A nanobody against a bacterial alpha-L-rhamnosidase

The most distinctive residue of this site on bacterial alpha-L-rhamnosidase is a loop tryptophan, with a lysine next to it in the chain. Nearby strands contribute arginines, and a short helix presents a leucine, an aspartate and a serine. The binder is a nanobody, numbered sequentially along its chain. All structures and binding outcomes here come from computation, and none has been measured.

Target sequence: MKVSQLRCEYLDNPLGIDEREPRLSWIVTSEARGQRQTAYQIRVASDIDKLLSGKADLWDSGKVASDETVNVVYQGKPLVSRQRCFWQVRVWDKNSNVSKWSSSARWSMGLLNKEDWQSE

Starting nanobody: QVQLVESGGALVQPGGSLRLSCAASGFTDPPDNLRWYRQAPGKEREWVAGMLADQGITSYEDSVKGRFTISRDDARNTVYLQMNSLKPEDTAVYYCNVDGYGNYWGQGTQVTVSS

Computed backbone of the complex, before any changes:
């Protein structure tokens, strides 16, 4: 089972997201007939070095029993203006086999407070 | 039965070079999320270098940037760490790590940088 097409607010690697708790999504594919996702794990880091070191400083969901691959709301540390986010997901199938971690994806936050708009 | 076996650790003088190898076997899919860690005496294990091999993304801890290079062989079963311009503070046991289906570690290889 493979994971691809990671999206944030249904966009590929977006910049300037205004939603403080953005919705994450991905696509799962398998050559095996009747396979489906039964769980996922998301990890999110503030830079690529942390993601590549396995340090999910913004969010590690742990294993979540779910067949959802869309509308998965970010539930990590509160995001700040201009925050950069790098993330991966892995999934479990019907047989409890876990996939590899996905390719890395990213998003960034926009200006989330009115004061961020003024002094620059 | 997943196995990671490091080799190439040695005693070298400051300014010297070493290449560490990590032989990976027992994976159903070639490993992609590849890392090197090190642990100096009396210190916590620390991340040194990582790659997402299929995306071609590499990253390094600040103190080794420009001196160390992580790579994978064409057969996708051996991970390397090329270490140049070695310093005494690089003295540590170096560990290979694969993060994917599970979190797998090798046994470590000792690197000693001393005059």
């Amino acid at each position: 089972m493979k994971v691809s097409q990671l999206r944030c607010e249904y966009l590929d690697n977006p910049l300037g997201i205004d939603e403080r708790e953005p919705r994450l999504s991905w696509i799962v594919t398998s050559e095996a007939r009747g396979q489906r996702q039964t769980a996922y794990q998301i990890r999110v880091a503030s830079d690529i070095d942390k993601l590549l070191s396995g340090k999910a400083d913004l969010w590690d969901s742990g294993k979540v029993a779910s067949d959802e691959t869309v509308n998965v709301v970010y539930q990590g540390k509160p995001l700040v203006s201009r925050q950069r986010c790098f993330w991966q997901v892995r999934v479990w199938d019907k047989n409890s086999n876990v996939s590899k971690w996905s390719s890395s994806a990213r998003w960034s936050m926009g200006l989330l407070n009115k004061e961020d708009w003024q002094s620059e | 039965q997943v196995q990671l076996v490091e080799s190439g650790g040695a005693l070298v003088q400051p300014g010297g070079s070493l290449r560490l190898s990590c032989a990976a076997s027992g994976f159903t899919d070639p490993p992609d999320n590849l890392r090197w860690y090190r642990q100096a005496p009396g210190k916590e294990r620390e991340w040194v270098a990582g790659m997402l091999a299929d995306q071609g993304i590499t990253s390094y801890e600040d103190s080794v940037k420009g001196r160390f290079t992580i790579s994978r062989d064409d057969a996708r079963n051996t991970v390397y760490l090329q270490m140049n311009s070695l310093k005494p503070e690089d003295t540590a046991v170096y560990y290979c790590n694969v993060d994917g289906y599970g979190n797998y570690w090798g046994q470590g290889t000792q690197v000693t940088v001393s005059s």

In the starting model, the binder's CDR3 lies along the target loop from Val98 to Trp101 and reaches the target's Arg43 and Arg90. CDR1 and CDR2 both meet the target's Lys100, and CDR2 extends to its Ser103 and Ser104. The target helix bearing Asp49, Leu52 and Ser53 is held by CDR2, the binder's Arg35 and the framework residues Tyr37 and Trp47. Both chains have a Leu52. Each trial is compared with the current lead, initially this design, and its mutations are kept only if it does better.

Trial 1. Asp99Ser and Tyr101Arg, both in CDR3, are predicted to be strongly deleterious. In the lead, Asp99 forms a salt bridge with the target's Arg43 and a hydrogen bond to its Trp101, while Tyr101 lies against target Val98, Ser99 and Lys100. The variant cannot be placed reliably. Removing an acid and adding a base probably suits this positively charged patch poorly.

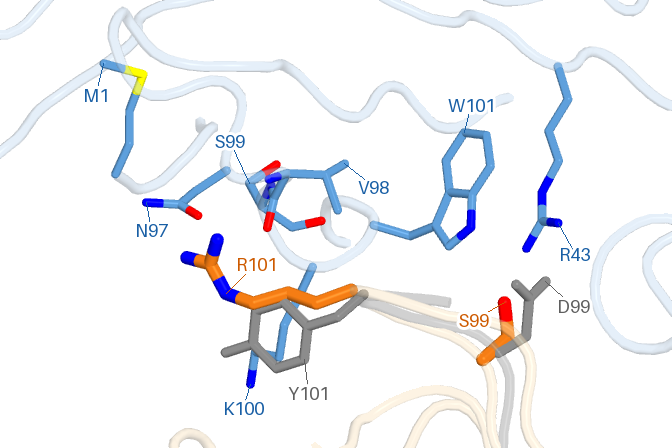
Asp99Ser and Tyr101Arg overlaid on the earlier pose near target Arg43, Lys100 and Trp101, with old side chains gray, new ones orange and target residues blue. These views use one predicted model apiece and draw its polar contacts as dashes; only those that persist from model to model count as bonds in the text.

Trial 2. Arg35Lys in CDR1 with Ile57Tyr in CDR2 gives a much poorer predicted binder. Arg35, though close to the like charge of target Arg43, hydrogen-bonds to the backbone of target Leu52 and rests against that residue and Ser53. Ile57 also touches the target leucine. No dependable pose emerges; lysine may not reproduce the guanidinium's hydrogen bonding, or tyrosine may be too bulky.

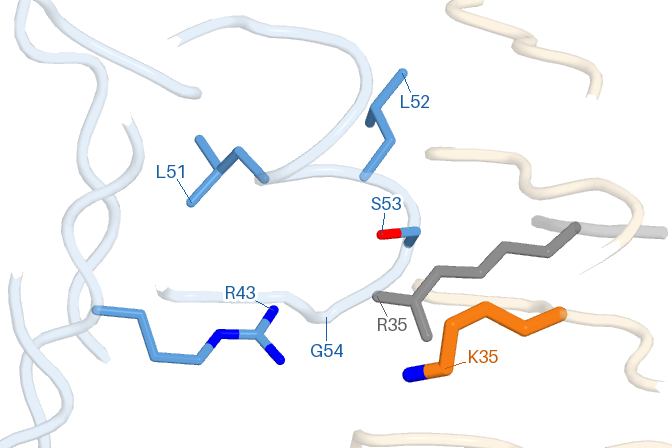
Arg35Lys beside target Arg43, Leu52 and Ser53.

Trial 3. Gly100Asp and Tyr101Asn in CDR3 are predicted to strengthen binding. Asp100 keeps the glycine's backbone hydrogen bond to target Arg90 and adds side-chain contact with target Lys100. Asn101 retains only the contact with target Val98, and the binder's Asp29 and Asp54 lose their hold on Lys100. An acid beside that lysine plausibly outweighs these losses, although neither mutation is tested alone. This becomes the current lead.

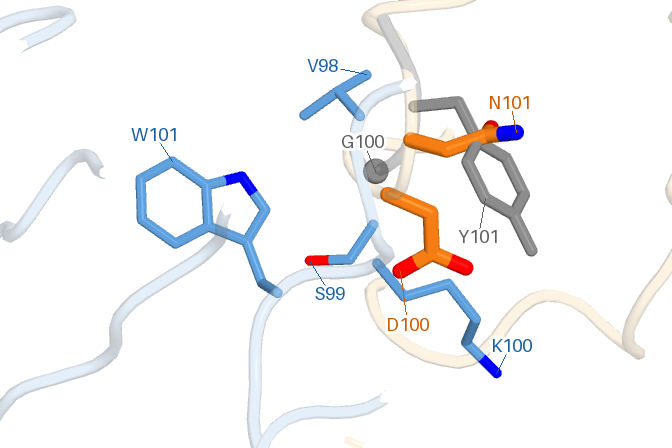
Gly100Asp and Tyr101Asn along the target loop from Val98 to Trp101.

Trial 4. With Gly50Ala and Leu52Ala in CDR2, predicted binding weakens. Ala50 gains contact with target Leu52, but Ala52 only grazes it, whereas the binder's leucine lay against both it and target Ser104. The binder's Gln55 gains a hydrogen bond to Ser104, while Ile57 slips off target Ile48. The added methyl probably cannot replace the lost hydrophobic surface.

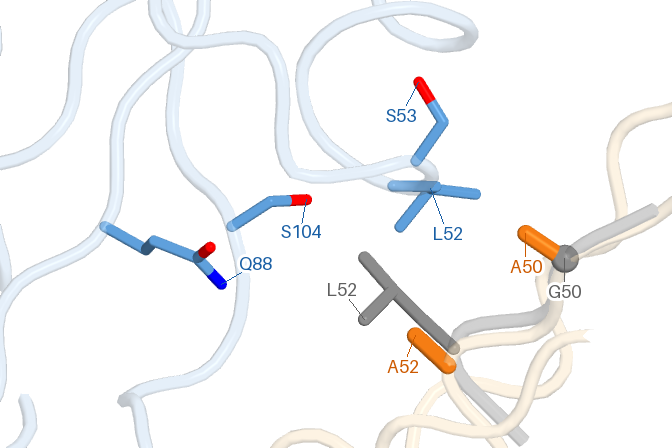
Gly50Ala and Leu52Ala near target Leu52, Gln88 and Ser104.

Trial 5. Thr58Leu in CDR2 and Asn101Asp in CDR3 make a poorer predicted binder. Position 58 stays at the margin of target Leu52, and Asp101 touches target Val98 just as the asparagine does. The contacts do not explain the decline.

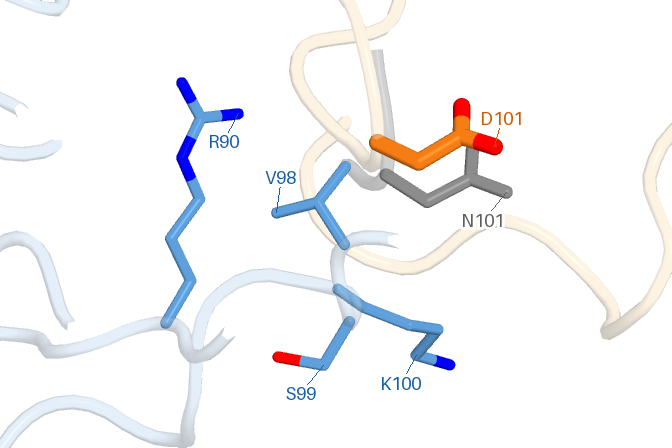
Asn101Asp near target Arg90, Val98 and Lys100.

Trial 6. Arg35Gly together with Ser59Asp is predicted to weaken binding severely, and the model settles on no clear pose. Glycine removes the side chain that bonds to the backbone of target Leu52. In CDR2, Ser59 hydrogen-bonds to target Asp49 and touches Leu52, so an aspartate there would probably face a repelling charge. Either mutation could be responsible.

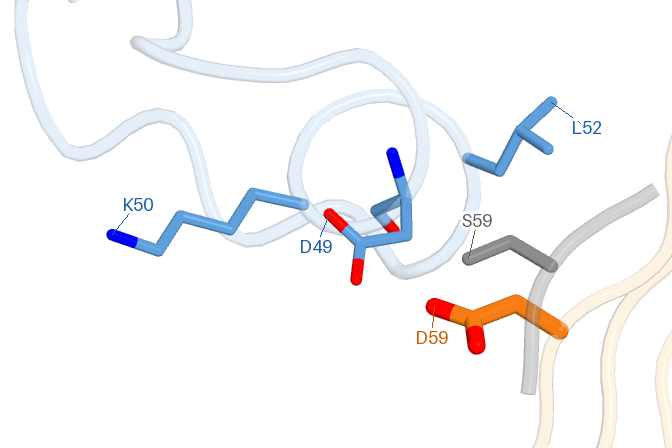
Ser59Asp beside target Asp49, Lys50 and Leu52.

Trial 7. The combination of Asn33Ser, Arg35Thr and Leu52Ile is predicted to be highly deleterious. Asn33, in CDR1, only skims the target, so the likelier causes lie elsewhere. Threonine is probably too short to make Arg35's bond to the helix backbone, and isoleucine branches differently from the leucine that fits against target Leu52 and Ser104. The variant has no trustworthy pose in which to check this.

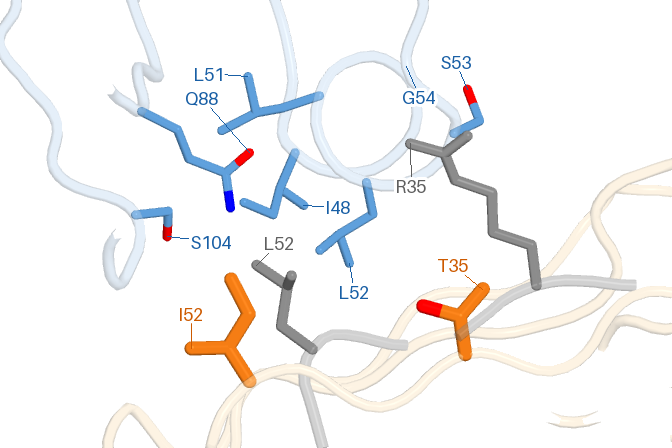
Arg35Thr and Leu52Ile near target Leu52, Ser53, Gln88 and Ser104.

Trial 8. Asp29Ser and Asp32Glu in CDR1 yield a far poorer predicted binder, with no convincing placement on the target. Both aspartates have only glancing contact with target Lys100 in the lead, which does not account for so large an effect. Lost charge attraction or an altered loop shape is possible.

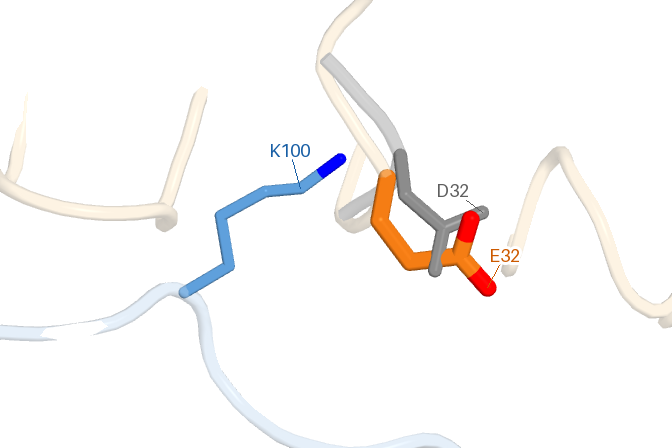
Asp32Glu near target Lys100.

Trial 9. Leu52Gly and Ser59Gly in CDR2 are predicted to weaken binding greatly. Both glycines remain only loosely in touch with the target helix, the serine's hydrogen bond to target Asp49 disappears, and the binder's Gln55 leaves target Ser103 and Ser104. New contacts form, from binder Asp32 to target Lys100, Trp47 to target Leu52 and the Tyr60 backbone to target Asp49. They apparently cannot make up for a stripped, probably more flexible CDR2.

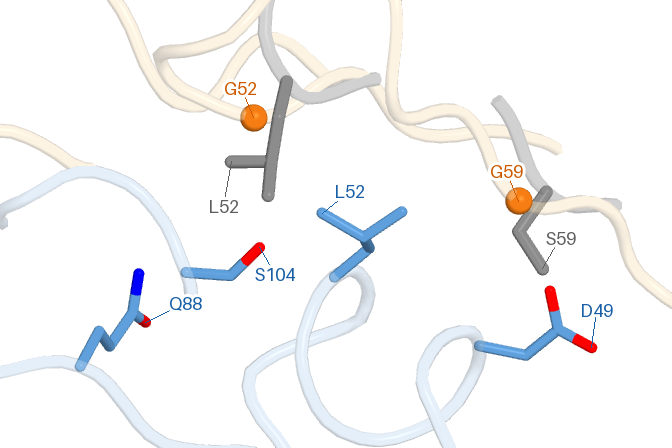
Leu52Gly and Ser59Gly facing target Asp49, Leu52, Gln88 and Ser104.

Trial 10. Arg35Pro with Gly50Ala is predicted to be very deleterious. Pro35 makes no lasting contact, giving up the arginine's hold on the target helix. Ala50 reaches target Leu52, but the binder's Ile57 and Ser59 leave it, and Asp99 loses its salt bridge to target Arg43. Binder Asp29 and Asp32 gain salt bridges to target Lys100, and Asp54 bonds to target Ser103, which suggests that peripheral gains cannot rescue a disturbed center.

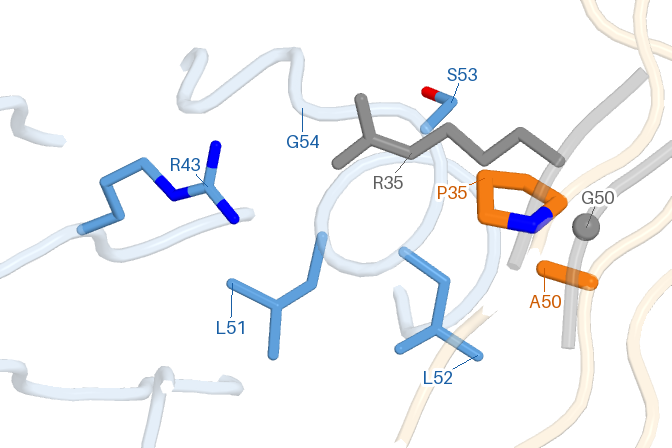
Arg35Pro and Gly50Ala near target Arg43, Leu52 and Ser53.

Trial 11. Gly50Asp and Leu52Asp produce a much poorer predicted binder whose position is uncertain. Both positions face target Leu52 in the lead. Carboxylates there would have to shed water against a nonpolar side chain, not far from target Asp49, which is likely to be costly.

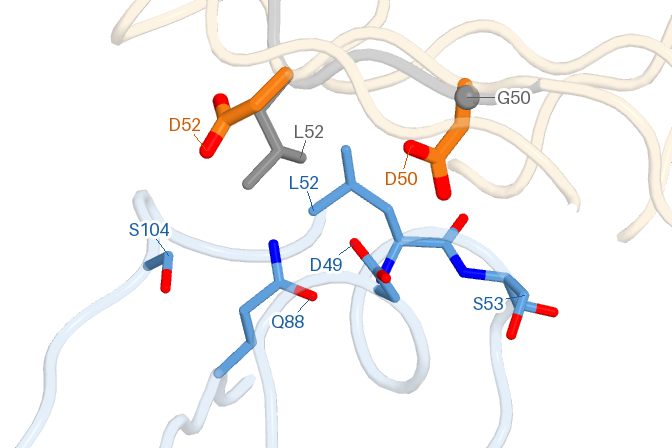
Gly50Asp and Leu52Asp superposed on the earlier pose, near target Asp49, Leu52 and Ser104.

Trial 12. Leu52Asn and Asp54Trp in CDR2 are predicted to weaken binding sharply, and no reliable complex results. Asparagine is close to leucine in size but is a polar partner for target Leu52. Tryptophan puts a large ring where Asp54 only brushes target Lys100. Either the polarity or the bulk could be at fault.

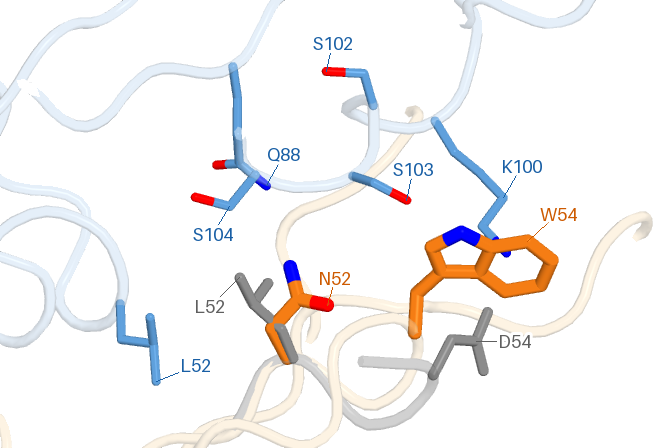
Leu52Asn and Asp54Trp laid onto the earlier pose, near target Leu52, Lys100 and Ser104.

Trial 13. Asp99Glu and Asp100Glu, lengthening both CDR3 acids, are predicted to be deleterious. Glu99 keeps the salt bridge to target Arg43 and lies against target Trp101, but lacks the aspartate's hydrogen bond to it. Glu100 preserves the contacts with target Arg90 and Lys100. So small a change in contacts leaves the cause unclear.

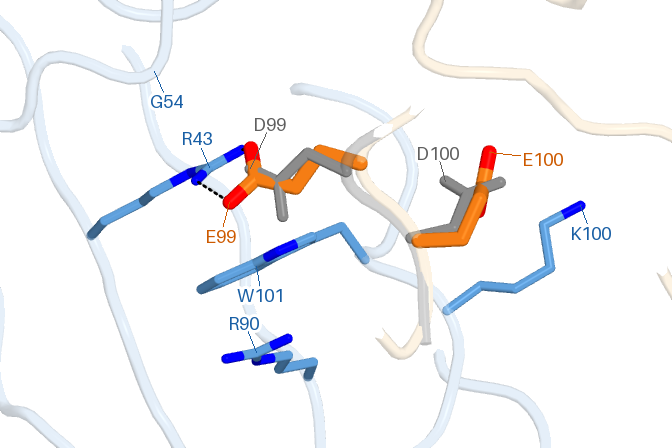
Asp99Glu and Asp100Glu among target Arg43, Arg90, Lys100 and Trp101.

Trial 14. Pro30Ile in CDR1, with Asp99Glu and Asn101Tyr, gives a better predicted binder. Ile30 keeps the proline's backbone hydrogen bond to target Lys100. Glu99 holds target Arg43, lies against Trp101 and now bonds to it through its own backbone. The restored Tyr101 trades contact with target Val98 for Ser99 and Lys100, pairing backbone to backbone with Ser99. Binder Asp32, Asp54 and Gln55 gain polar links to target Lys100, Ser103 and Ser104 respectively, while Ile57 leaves target Ile48. Closer pairing with the target loop may explain the gain, and all three mutations pass into the current lead.

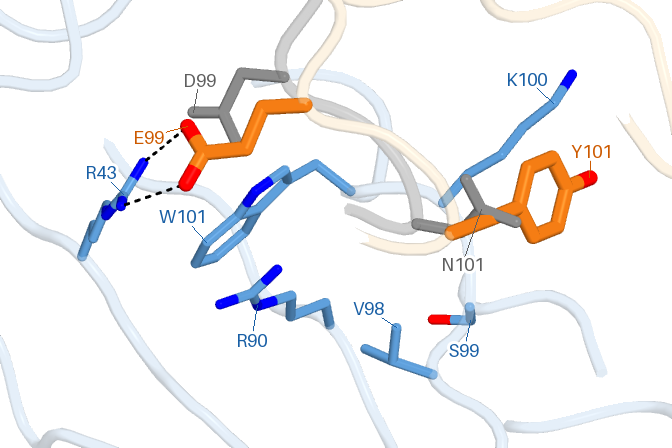
Asp99Glu and Asn101Tyr with target Arg43, Ser99, Lys100 and Trp101.

Trial 15. Asn33Thr and Ile57Leu are predicted to be beneficial. Thr33 remains peripheral, just reaching target Trp101, while Leu57 settles against target Ile48, which the isoleucine only skirts. The binder's Leu52 adds contact with target Gln88, and Asp29 takes over from Asp32 in the salt bridge to target Lys100. Hydrogen bonds from binder Tyr37 to target Ser53 and from Asp54 to target Ser103 are lost. A better nonpolar fit is a plausible reason, though the mutations are not separated. Both are carried forward.

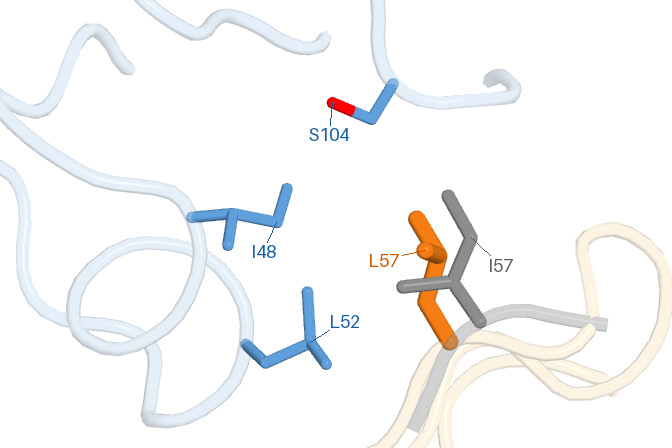
Ile57Leu near target Ile48, Leu52 and Ser104.

Trial 16. Ser59Glu with Tyr101Val makes a far poorer predicted binder that cannot be positioned with confidence. As in trial 6, an acid replaces the hydroxyl that bonds to target Asp49, probably bringing repulsion. Valine also removes the ring lying along target Ser99 and Lys100, although trial 3 shows that a design can advance without it.

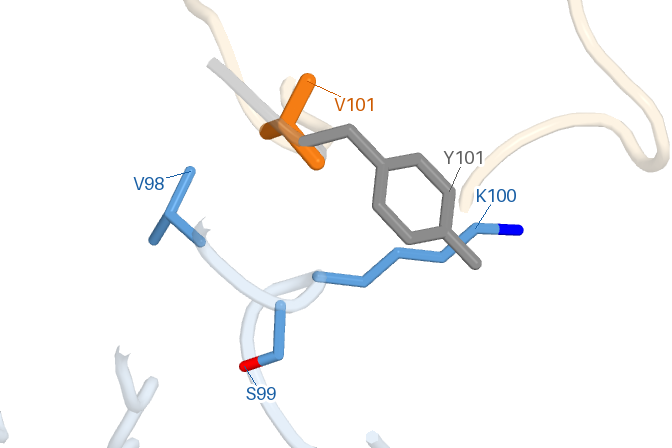
Tyr101Val beside target Val98, Ser99 and Lys100.

Trial 17. Ile30Tyr and Asp100Glu are predicted to weaken binding substantially. Tyr30 keeps the backbone bond to target Lys100. Glu100 still touches that lysine but loses the hydrogen bond that Asp100 makes, in this lead, to the backbone of target Trp101. The binder's Arg35 and Tyr37 regain helix contacts, but the Asp29 salt bridge goes, as do the contacts of binder Leu52 with target Gln88 and Leu57 with target Ile48. Taken with trial 13, this suggests that position 100 prefers the shorter acid.

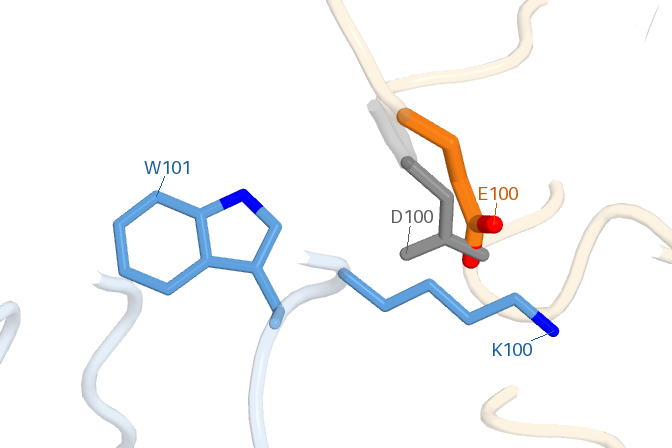
Asp100Glu next to target Lys100 and Trp101.

Trial 18. Leu52His and Glu99Tyr are predicted to be severely deleterious, leaving no credible pose. Histidine puts a polar ring where leucine fits among target Leu52, Gln88 and Ser104. Tyrosine cannot form Glu99's salt bridge to target Arg43 and may crowd target Trp101. Either loss could be enough.

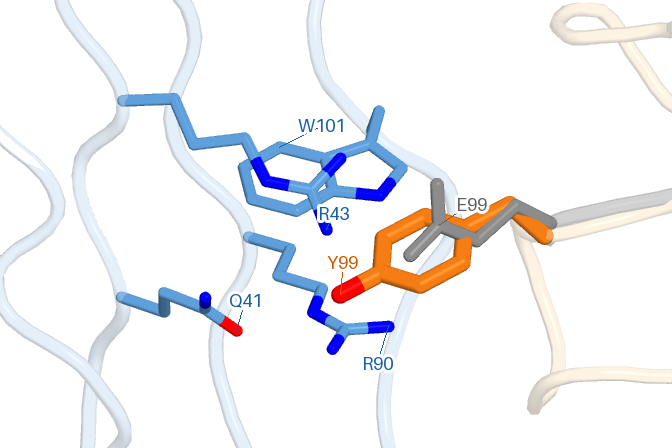
Glu99Tyr overlaid on the earlier pose, near target Arg43, Arg90 and Trp101.

The best design overall comes from trial 15. It carries Pro30Ile, Asn33Thr, Ile57Leu, Asp99Glu and Gly100Asp, with position 101 back at tyrosine. It is a far better predicted binder than the start, and its interface is modelled with confidence.

Final nanobody: QVQLVESGGALVQPGGSLRLSCAASGFTDIPDTLRWYRQAPGKEREWVAGMLADQGLTSYEDSVKGRFTISRDDARNTVYLQMNSLKPEDTAVYYCNVEDYGNYWGQGTQVTVSS

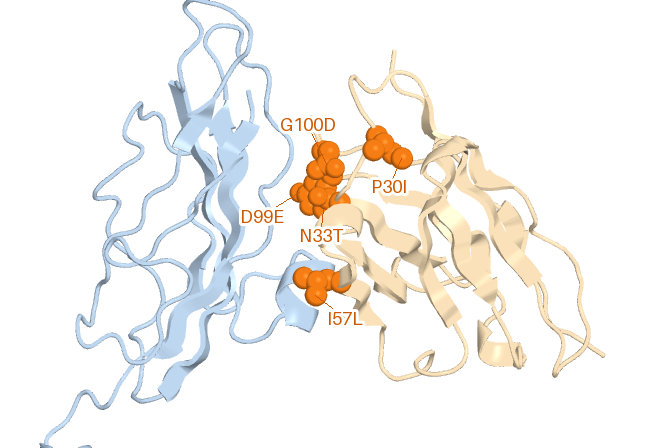
The final complex, with the target pale blue, the binder pale orange and side chains that differ from the start as orange spheres.

Since every trial combines mutations, the preferences at single positions are inferences. Along the target's basic loop and strands, the predictions favor an acid at binder position 99 to pair with Arg43 beside Trp101, and aspartate at 100 against Lys100. Tyrosine at 101 lies well along target Ser99 and Lys100, though asparagine is tolerated. CDR1 supports this side through Asp29 and the backbone of residue 30.

At the target helix, the predictions favor Arg35 for its bond to the backbone, despite the nearby positive charge. They also favor binder leucines at 52 and 57, against target Leu52 and Ile48 respectively, and the small hydroxyl of Ser59 facing target Asp49. The binder's Trp47 covers target Ser53, and Gln55 holds target Ser103 and Ser104. The changes to avoid, as modelled, are replacing Arg35 or the binder's Leu52 even conservatively, putting acids opposite the helix, removing the charge at 99 and lengthening Asp100.